The target is a thioredoxin-like fold domain-containing protein from Pseudomonadota.

Target sequence: MNRRTFVVAGLLVGSMRLPAQAASALEVIYIGGSDCQPCKAWKNKYKAQWLASAEYRQVTWIEVEPPKLKEAYQERFWPGDLKPILDQLPRKSGTPRFLVVLDGKVVANELGVSHWTRIVEVLRKQLA

Starting nanobody sequence: QVQLQESGGGLVQAGGSLRLSCAASGSISNIDLIGWYRQAPGKEREFVAGIDSSGKIVYADSVKGRFTISRDNDTVYLQMNSLKPEDTAVYYCAAFVSLNSRRRKYSDYWGQGTQVTVSS

Co-folded model of the target and the binder:
């Protein structure tokens, strides 16, 4: 057996450092507004613990939070590479909203503070 | 880069008090959240108290009314009153710094930790 050959195949070379690809393809998007009282309630109750969690460290966390919650779904406030995610949403209203995105596809969409724990459940299944 | 140094831990009897200090230095202008976390043996690290970029203070439910967080310039304090054996843990100062305002990516910085032991 030739070790030189397996290195090419074993890394996929693509290589090579792509092992992070599976983990780094999982994103969590928060959609809110600076004037949104339920958004402030979520930050008050959950955000500090979320930032220290194992799940947070394994995903890409993205906040879309314009000054007014009514602007939360306007394209100018979304990073350009996330516009395809915005286009997937069946409803472009309501905050706070949380999305789990796997390889560019929305796999969870939860509205409201009380539904945050469903996002954590989804992440634990995806990361298991 | 942010450096965090905790002090003030120790051994105290139940009902007693301790005051923890966290000295922050380095590039601290973009801290979105700074505060205290703790980890007991065999448990996950948990949030205790923090101050966000707007100056809003947040407490975990388990410490409300007993602990007080405050800030004086680059030093963050945690006054811990009415201590209980379940407060026994390593206490960490942590800071979360935004790297990109559009994506709200955070770089997290942690102190080395200070032991708090509450005996009955």
């Amino acid at each position: 057996m030739n070790r030189r050959t397996f290195v090419v195949a074993g890394l996929l070379v693509g290589s090579m450092r792509l092992p992070a690809q599976a983990a780094s393809a999982l994103e969590v998007i928060y959609i809110g507004g600076s004037d949104c009282q339920p958004c402030k309630a979520w930050k008050n109750k959950y955000k500090a613990q979320w930032l220290a969690s194992a799940e947070y460290r394994q995903v890409t966390w993205i906040e879309v939070e314009p000054p007014k919650l009514k602007e939360a779904y306007q394209e100018r406030f979304w990073p350009g590479d996330l516009k395809p995610i915005l286009d997937q949403l069946p409803r472009k209203s309501g905050t706070p909203r949380f999305l789990v995105v796997l390889d560019g596809k929305v796999v969870a969409n939860e509205l409201g503070v009380s539904h945050w724990t469903r996002i954590v459940e989804v992440l634990r299944k995806q990361l298991a | 880069q942010v450096q965090l140094q905790e002090s003030g831990g120790g051994l105290v009897q139940a009902g007693g008090s301790l005051r923890l200090s966290c000295a922050a230095s380095g590039s601290i202008s973009n801290i979105d959240l700074i505060g205290w976390y703790r980890q007991a043996p065999g448990k996950e690290r948990e949030f205790v108290a923090g101050i966000d970029s707007s100056g809003k203070i947040v407490y975990a439910d388990s410490v409300k009314g007993r602990f007080t967080i405050s800030r004086d310039n680059d030093t963050v304090y945690l006054q811990m009153n009415s201590l209980k054996p379940e407060d026994t843990a390593v206490y960490y100062c942590a800071a979360f710094v935004s790297l990109n305002s559009r994506r709200r990516k955070y770089s997290d910085y942690w102190g080395q930790g200070t032991q708090v032991t509450v005996s009955s």

All structures here are computed models, and every statement about binding is a prediction drawn from them, not a measurement.

The first step, K56H/Y106F (numbered sequentially along the nanobody), is predicted to bind more weakly. In the starting design, Lys56 in CDR2 only grazes target Asn44, while Tyr106 in CDR3 hydrogen-bonds to target Lys47 and Glu63 and lies against Leu51 and Trp61. The variant cannot be placed reliably, so we cannot tell which mutation is responsible. The starting design remains the current lead.

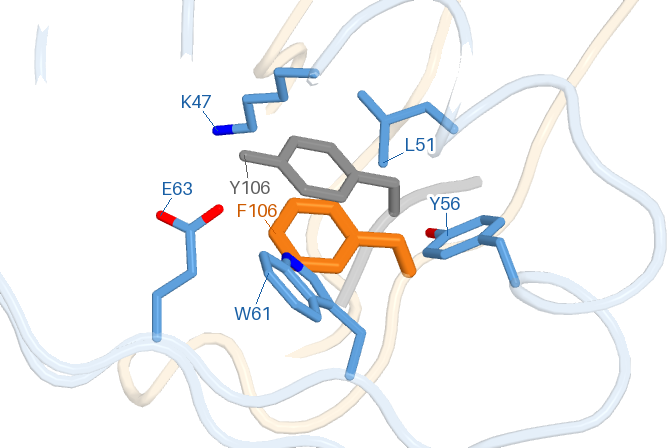
Y106F, with the old side chain in gray, the new one in orange, and target Lys47, Leu51, Tyr56, Trp61 and Glu63 in blue. Each close-up shows one of several predicted models, with close polar atoms joined by dashes; the description keeps to bonds found in a majority of the models.

With L33F/F96I, predicted binding is stronger. In CDR1, Leu33 touches only target Ala48, whereas Phe33 spans Ala48, Leu51 and Ala52, a nonpolar helical patch suited to a broad ring. In CDR3, Ile96 keeps its predecessor's contact with target Leu51 and adds Tyr56 and Arg57. Framework Tyr37 also leaves target Ala52 to hydrogen-bond with Arg57. The two mutations share the credit, and both are carried forward.

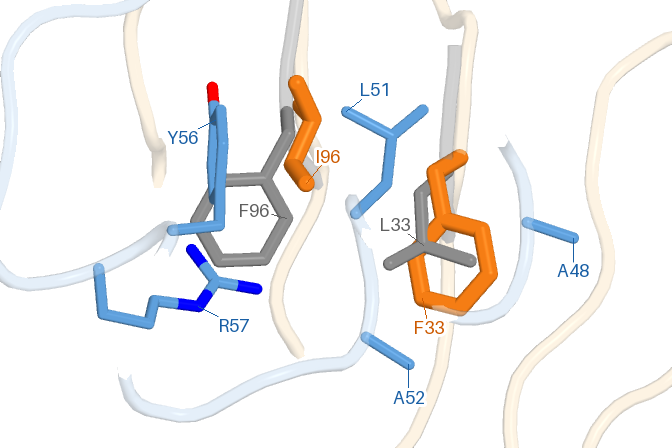
L33F/F96I beside target Ala48, Leu51, Ala52, Tyr56 and Arg57, with the old binder laid onto the new pose.

Y106P leaves predicted binding about the same. Proline gives up the tyrosine's hydrogen bonds and merely brushes target Tyr56 and Trp61. The pose shifts, and binder Arg104 gains salt bridges to target Glu27 and Asp81 while binder Arg103 loses its own to Asp81. This rearrangement may offset the losses. The current lead keeps Tyr106.

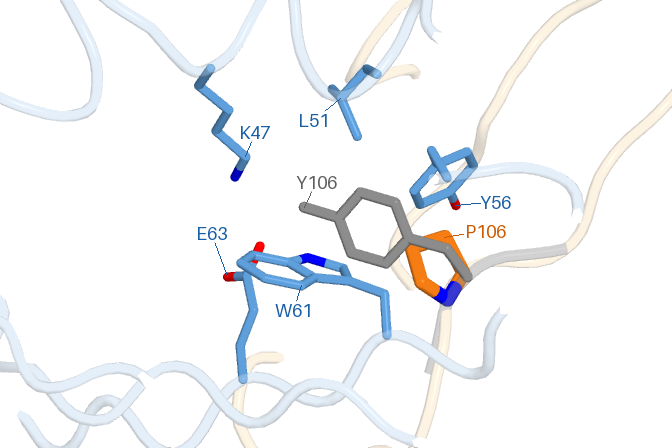
Y106P among target Lys47, Leu51, Tyr56, Trp61 and Glu63.

The calculation strongly disfavors D52P/Y106I. In the current lead, Asp52 of CDR2 rests against target Ala48, and binder Tyr106 bonds to target Lys47 and Glu63. The variant has no dependable pose. Proline might distort CDR2, but its effect cannot be separated from the isoleucine's.

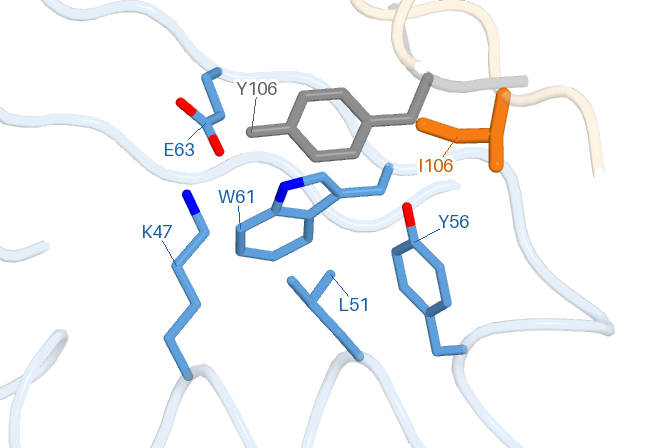
Y106I with target Lys47, Leu51, Trp61 and Glu63.

K105R/D108L is predicted to bind much more weakly. Of these CDR3 residues, Lys105 only skims target Thr60 and Trp61, but Asp108 forms a salt bridge with target Arg57. Leucine cannot pair with that charge, which makes it the likelier culprit, though no trustworthy complex emerges to confirm this.

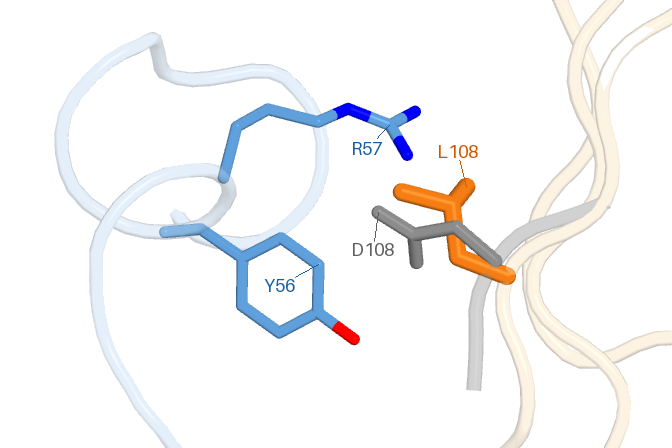
D108L near target Tyr56 and Arg57, with the variant laid onto the earlier pose.

V58N is predicted to diminish binding sharply. Val58 in CDR2 sits against target Ala48, Gln49 and Ala52. The variant's placement is uncertain, but a polar amide probably fares poorly against two alanine methyl groups, which offer no hydrogen bonds in return for the water it sheds.

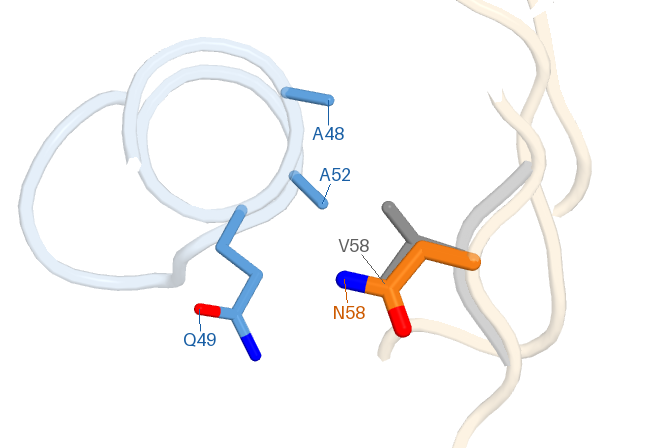
V58N by target Ala48, Gln49 and Ala52, with the variant laid onto the earlier pose.

For D52N/D108T, predicted binding is far weaker. The binder loses two negative charges, one next to target Ala48 and the other paired with target Arg57. No convincing pose is found, and the cost cannot be assigned to either mutation.

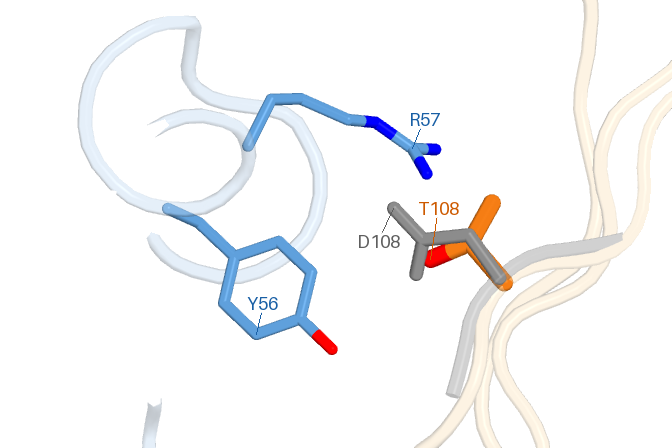
D108T near target Tyr56 and Arg57, superposed on the earlier pose.

D108I alone is also strongly disfavored by the calculation, and the model cannot settle on an arrangement. This time the loss belongs to binder position 108. A plausible reading is that a bulky hydrocarbon is ill suited to the polar spot where aspartate meets target Arg57.

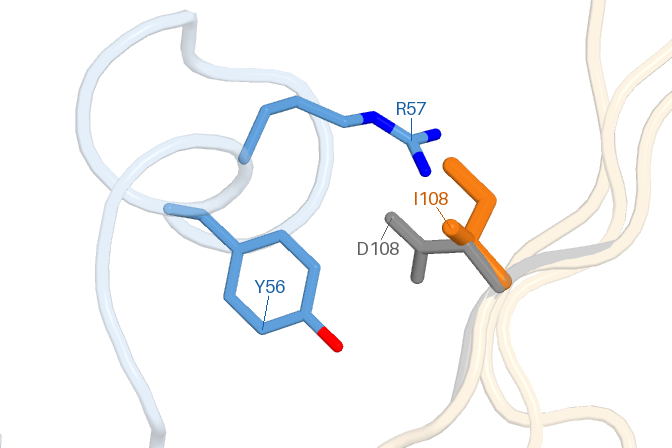
D108I near target Tyr56 and Arg57, superposed on the earlier pose.

The next step, R102Y/K105R, is predicted to boost binding. In CDR3, Arg102 hardly reaches target Pro79, whereas Tyr102 lies against target Pro66 and Phe77 and makes a main-chain hydrogen bond with Glu65. Binder Arg103 gains target Phe77 and Trp78 but loses its salt bridge to Asp81. Since Arg105 only grazes target Trp61, the tyrosine's ring packing seems the likelier source of the gain. Both mutations join the current lead.

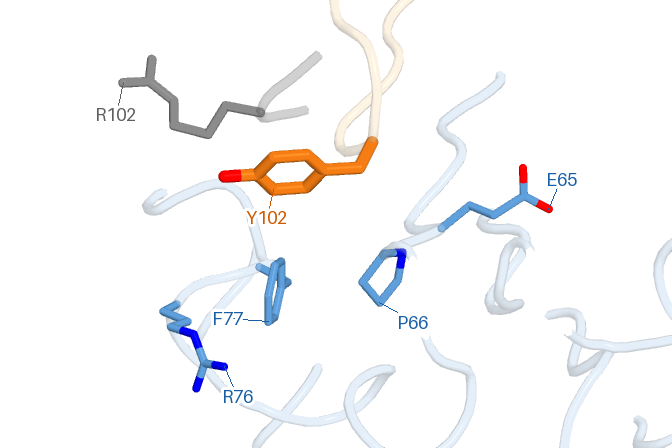
R102Y with target Glu65, Pro66, Arg76 and Phe77, the old binder laid onto the new pose.

K56I/R103Y is predicted to bind more tightly. Ile56 keeps the lysine's contact with target Asn44 and adds Ala48, while binder Val58 regains target Gln49. Tyr103 stays on target Pro79 but trades the arginine's contacts with Phe77 and Trp78 for Ile62 and Leu82. Each mutation sets an uncharged side chain against nonpolar surface, so either could contribute, and both are kept.

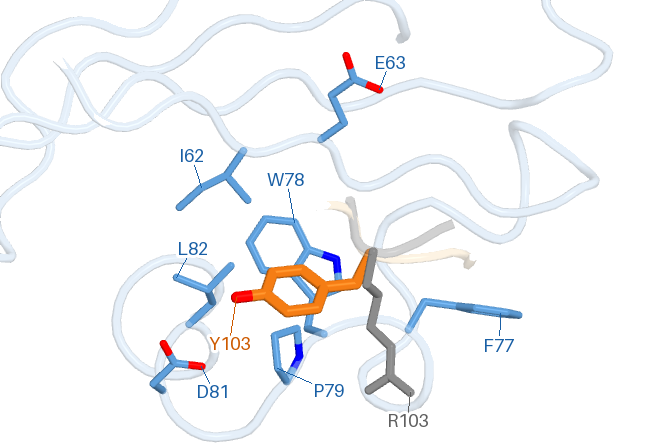
R103Y amid target Ile62, Phe77, Trp78, Pro79 and Leu82.

F33M/V58L weakens predicted binding. Both new side chains retain target Ala48 but lose Ala52, suggesting that shape matters on this helix as well as hydrophobicity. Farther away, binder Tyr102 loses target Pro66, and binder Tyr103 exchanges target Ile62 and Leu82 for Val64. The current lead stands.

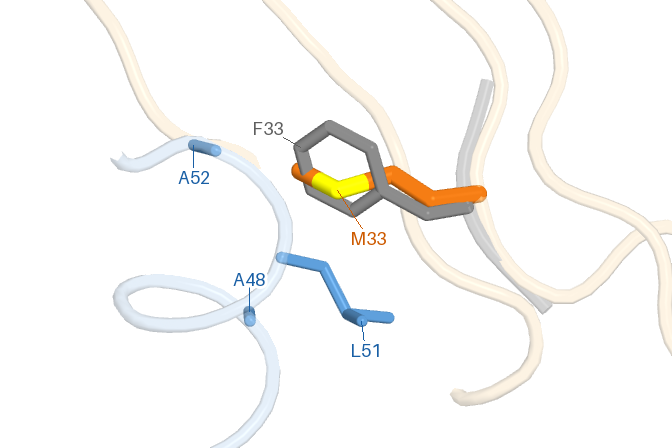
F33M against target Ala48, Leu51 and Ala52.

F33A/R105K is predicted to bind far more weakly. Alanine is too small to cover the patch under binder Phe33. Arg105, meanwhile, has come to touch target Ile62 and form a salt bridge with Asp81, a geometry that lysine may not reproduce. Without a reliable model of the variant, both explanations stay open.

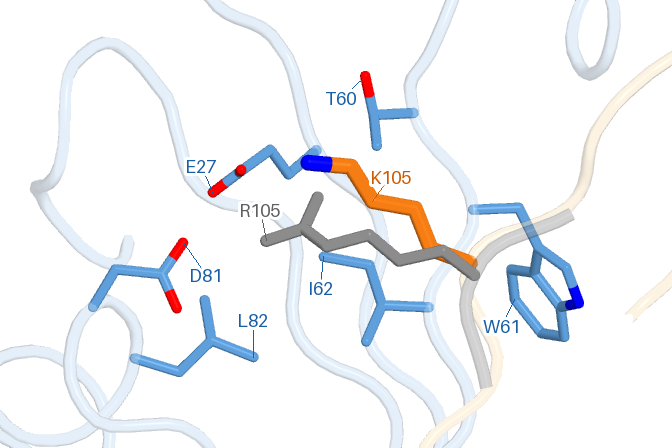
R105K with target Glu27, Trp61, Ile62 and Asp81.

F33L/D108T makes little difference to predicted binding and is not adopted. Leu33 holds target Leu51 and Ala52 but loses Ala48. Thr108 has no stable partner, forfeiting the aspartate's bonds to target Tyr56 and Arg57, and binder Tyr37 loses its hydrogen bond to Arg57 too. The contacts do not explain why this costs so little, but the salt bridge is evidently dispensable in this setting.

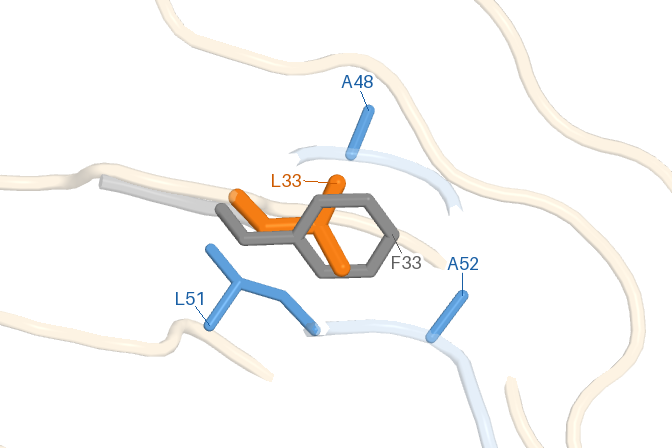
F33L against target Ala48, Leu51 and Ala52.

The calculation disfavors I56R. Arginine adds a hydrogen bond to target Asn44 but gives up the isoleucine's contact with Ala48. Compact nonpolar packing appears to be worth more here than a polar bond from a long, flexible side chain, and the binder keeps Ile56.

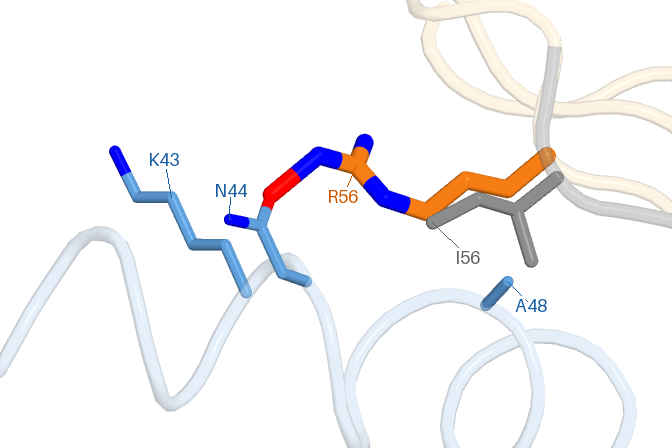
I56R beside target Lys43, Asn44 and Ala48.

With S101P/R105W, predicted binding is weaker. Ser101 in CDR3 has only a glancing contact with target Glu65, and proline makes no lasting one. Trp105 touches target Arg4, Ile62, Pro79 and Asp81 but cannot replace the salt bridge to Asp81. Binder Tyr102 and Tyr103 also lose some of their packing, so the large ring may unsettle the loop, as may the proline.

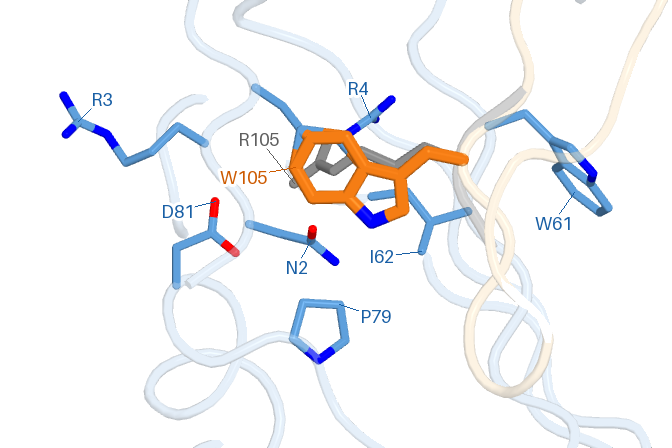
R105W with target Arg4, Ile62, Pro79 and Asp81, the old binder laid onto the new pose.

F33M/D108K is predicted to diminish binding. Met33 again misses target Ala52, and Lys108 puts a positive charge near target Arg57, which it scarcely contacts. That arginine also loses its hydrogen bond with framework Tyr37 and its packing with framework Trp110. Both sites plausibly contribute.

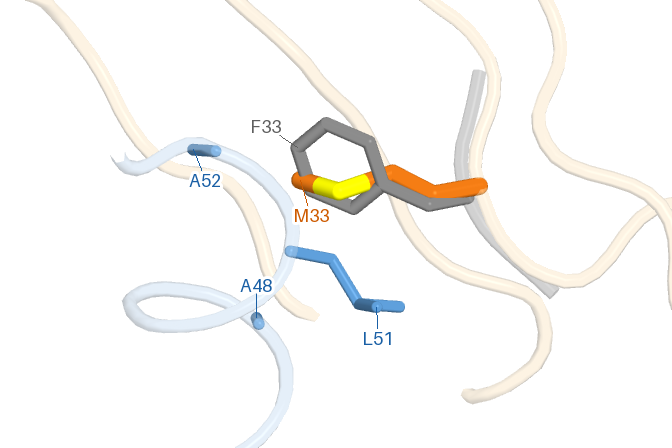
F33M alongside target Ala48, Leu51 and Ala52.

Y106F on its own is favored by the calculation and enters the current lead. Phe106 stays against target Trp61 and Glu63, while losing the hydrogen bonds to Lys47 and Glu63 and the contacts with Leu51 and Tyr56. These changes do not account for the gain, though a partly buried hydroxyl may cost more than its bonds repay. The first step's result may therefore reflect K56H or the different background.

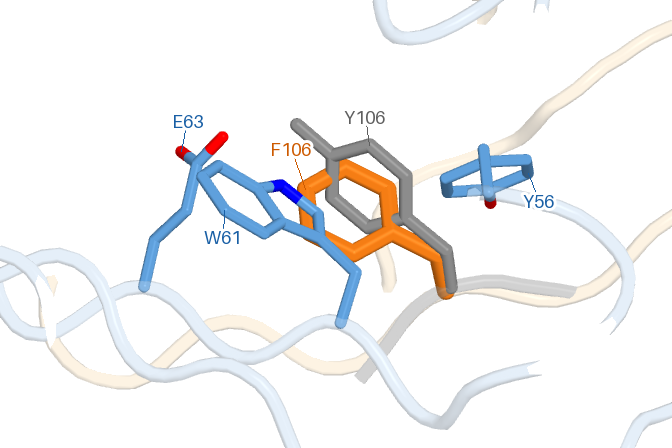
Y106F with target Tyr56, Trp61 and Glu63, the old binder laid onto the new pose.

Predicted binding is essentially unchanged by L99G/R104S, which is not retained. Neither leucine nor glycine at CDR3 position 99 engages the target steadily. Ser104 preserves the main-chain hydrogen bond to target Glu63 but loses the arginine's salt bridges to Glu63 and Glu65. Compensation may come from removing a positive charge near target Lys43, and from two new links: a salt bridge from binder Arg105 to target Glu27 and a backbone bond from binder Phe106 to target Trp61.

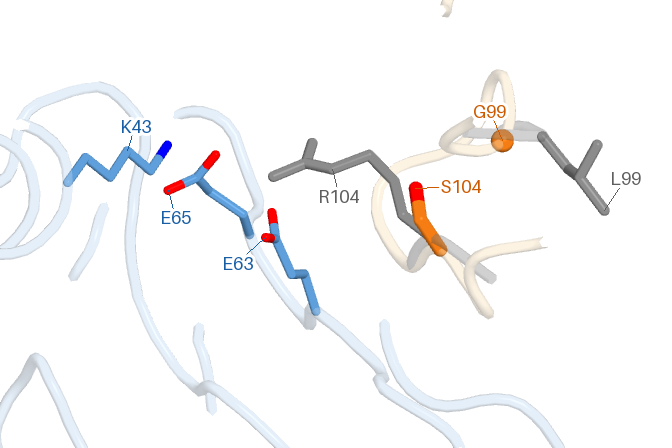
L99G/R104S with target Lys43, Glu63 and Glu65.

The best design overall carries L33F/K56I/F96I/R102Y/R103Y/K105R/Y106F. Its interface is modelled with confidence, and it is predicted to bind far more tightly than the starting nanobody.

Final sequence: QVQLQESGGGLVQAGGSLRLSCAASGSISNIDFIGWYRQAPGKEREFVAGIDSSGIIVYADSVKGRFTISRDNDTVYLQMNSLKPEDTAVYYCAAIVSLNSYYRRFSDYWGQGTQVTVSS

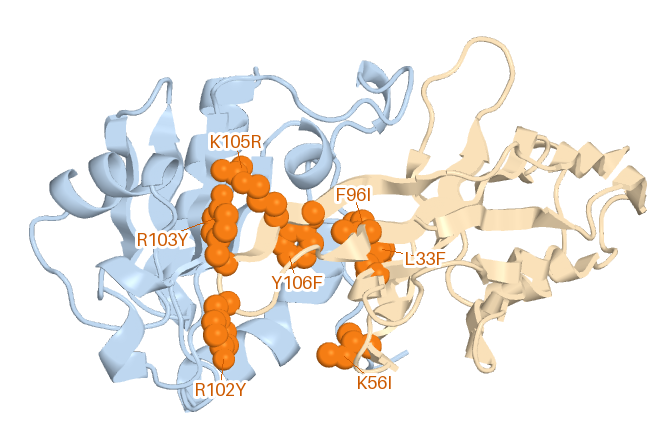
The final complex, with the target in pale blue, the binder in pale orange and the side chains that differ from the start as orange spheres.

The predictions favor a binder that covers the target's helical patch at Ala48, Leu51 and Ala52 with well-fitted nonpolar side chains: Phe33, Ile56, Val58 and Ile96. In CDR3 they favor aromatic rings, with Tyr102 on target Pro66, Pro67 and Phe77, Tyr103 on target Pro79, and Phe106 on target Trp61. The backbone at binder positions 102 and 104 pairs with target Glu65 and Glu63, while the side chain at 104 seems replaceable.

Around this core, the preferred design matches charges, with binder Asp32, Arg105 and Asp108 facing target Lys47, Asp81 and Arg57 respectively, and framework Tyr37 and Trp110 also holding Arg57. The clearest things to avoid in the binder are asparagine at 58, arginine at 56 and isoleucine at 108. Alanine or methionine at 33, replacements for Asp52 or Arg105, and leucine or lysine at 108 are also disfavored, though only in combination with other mutations.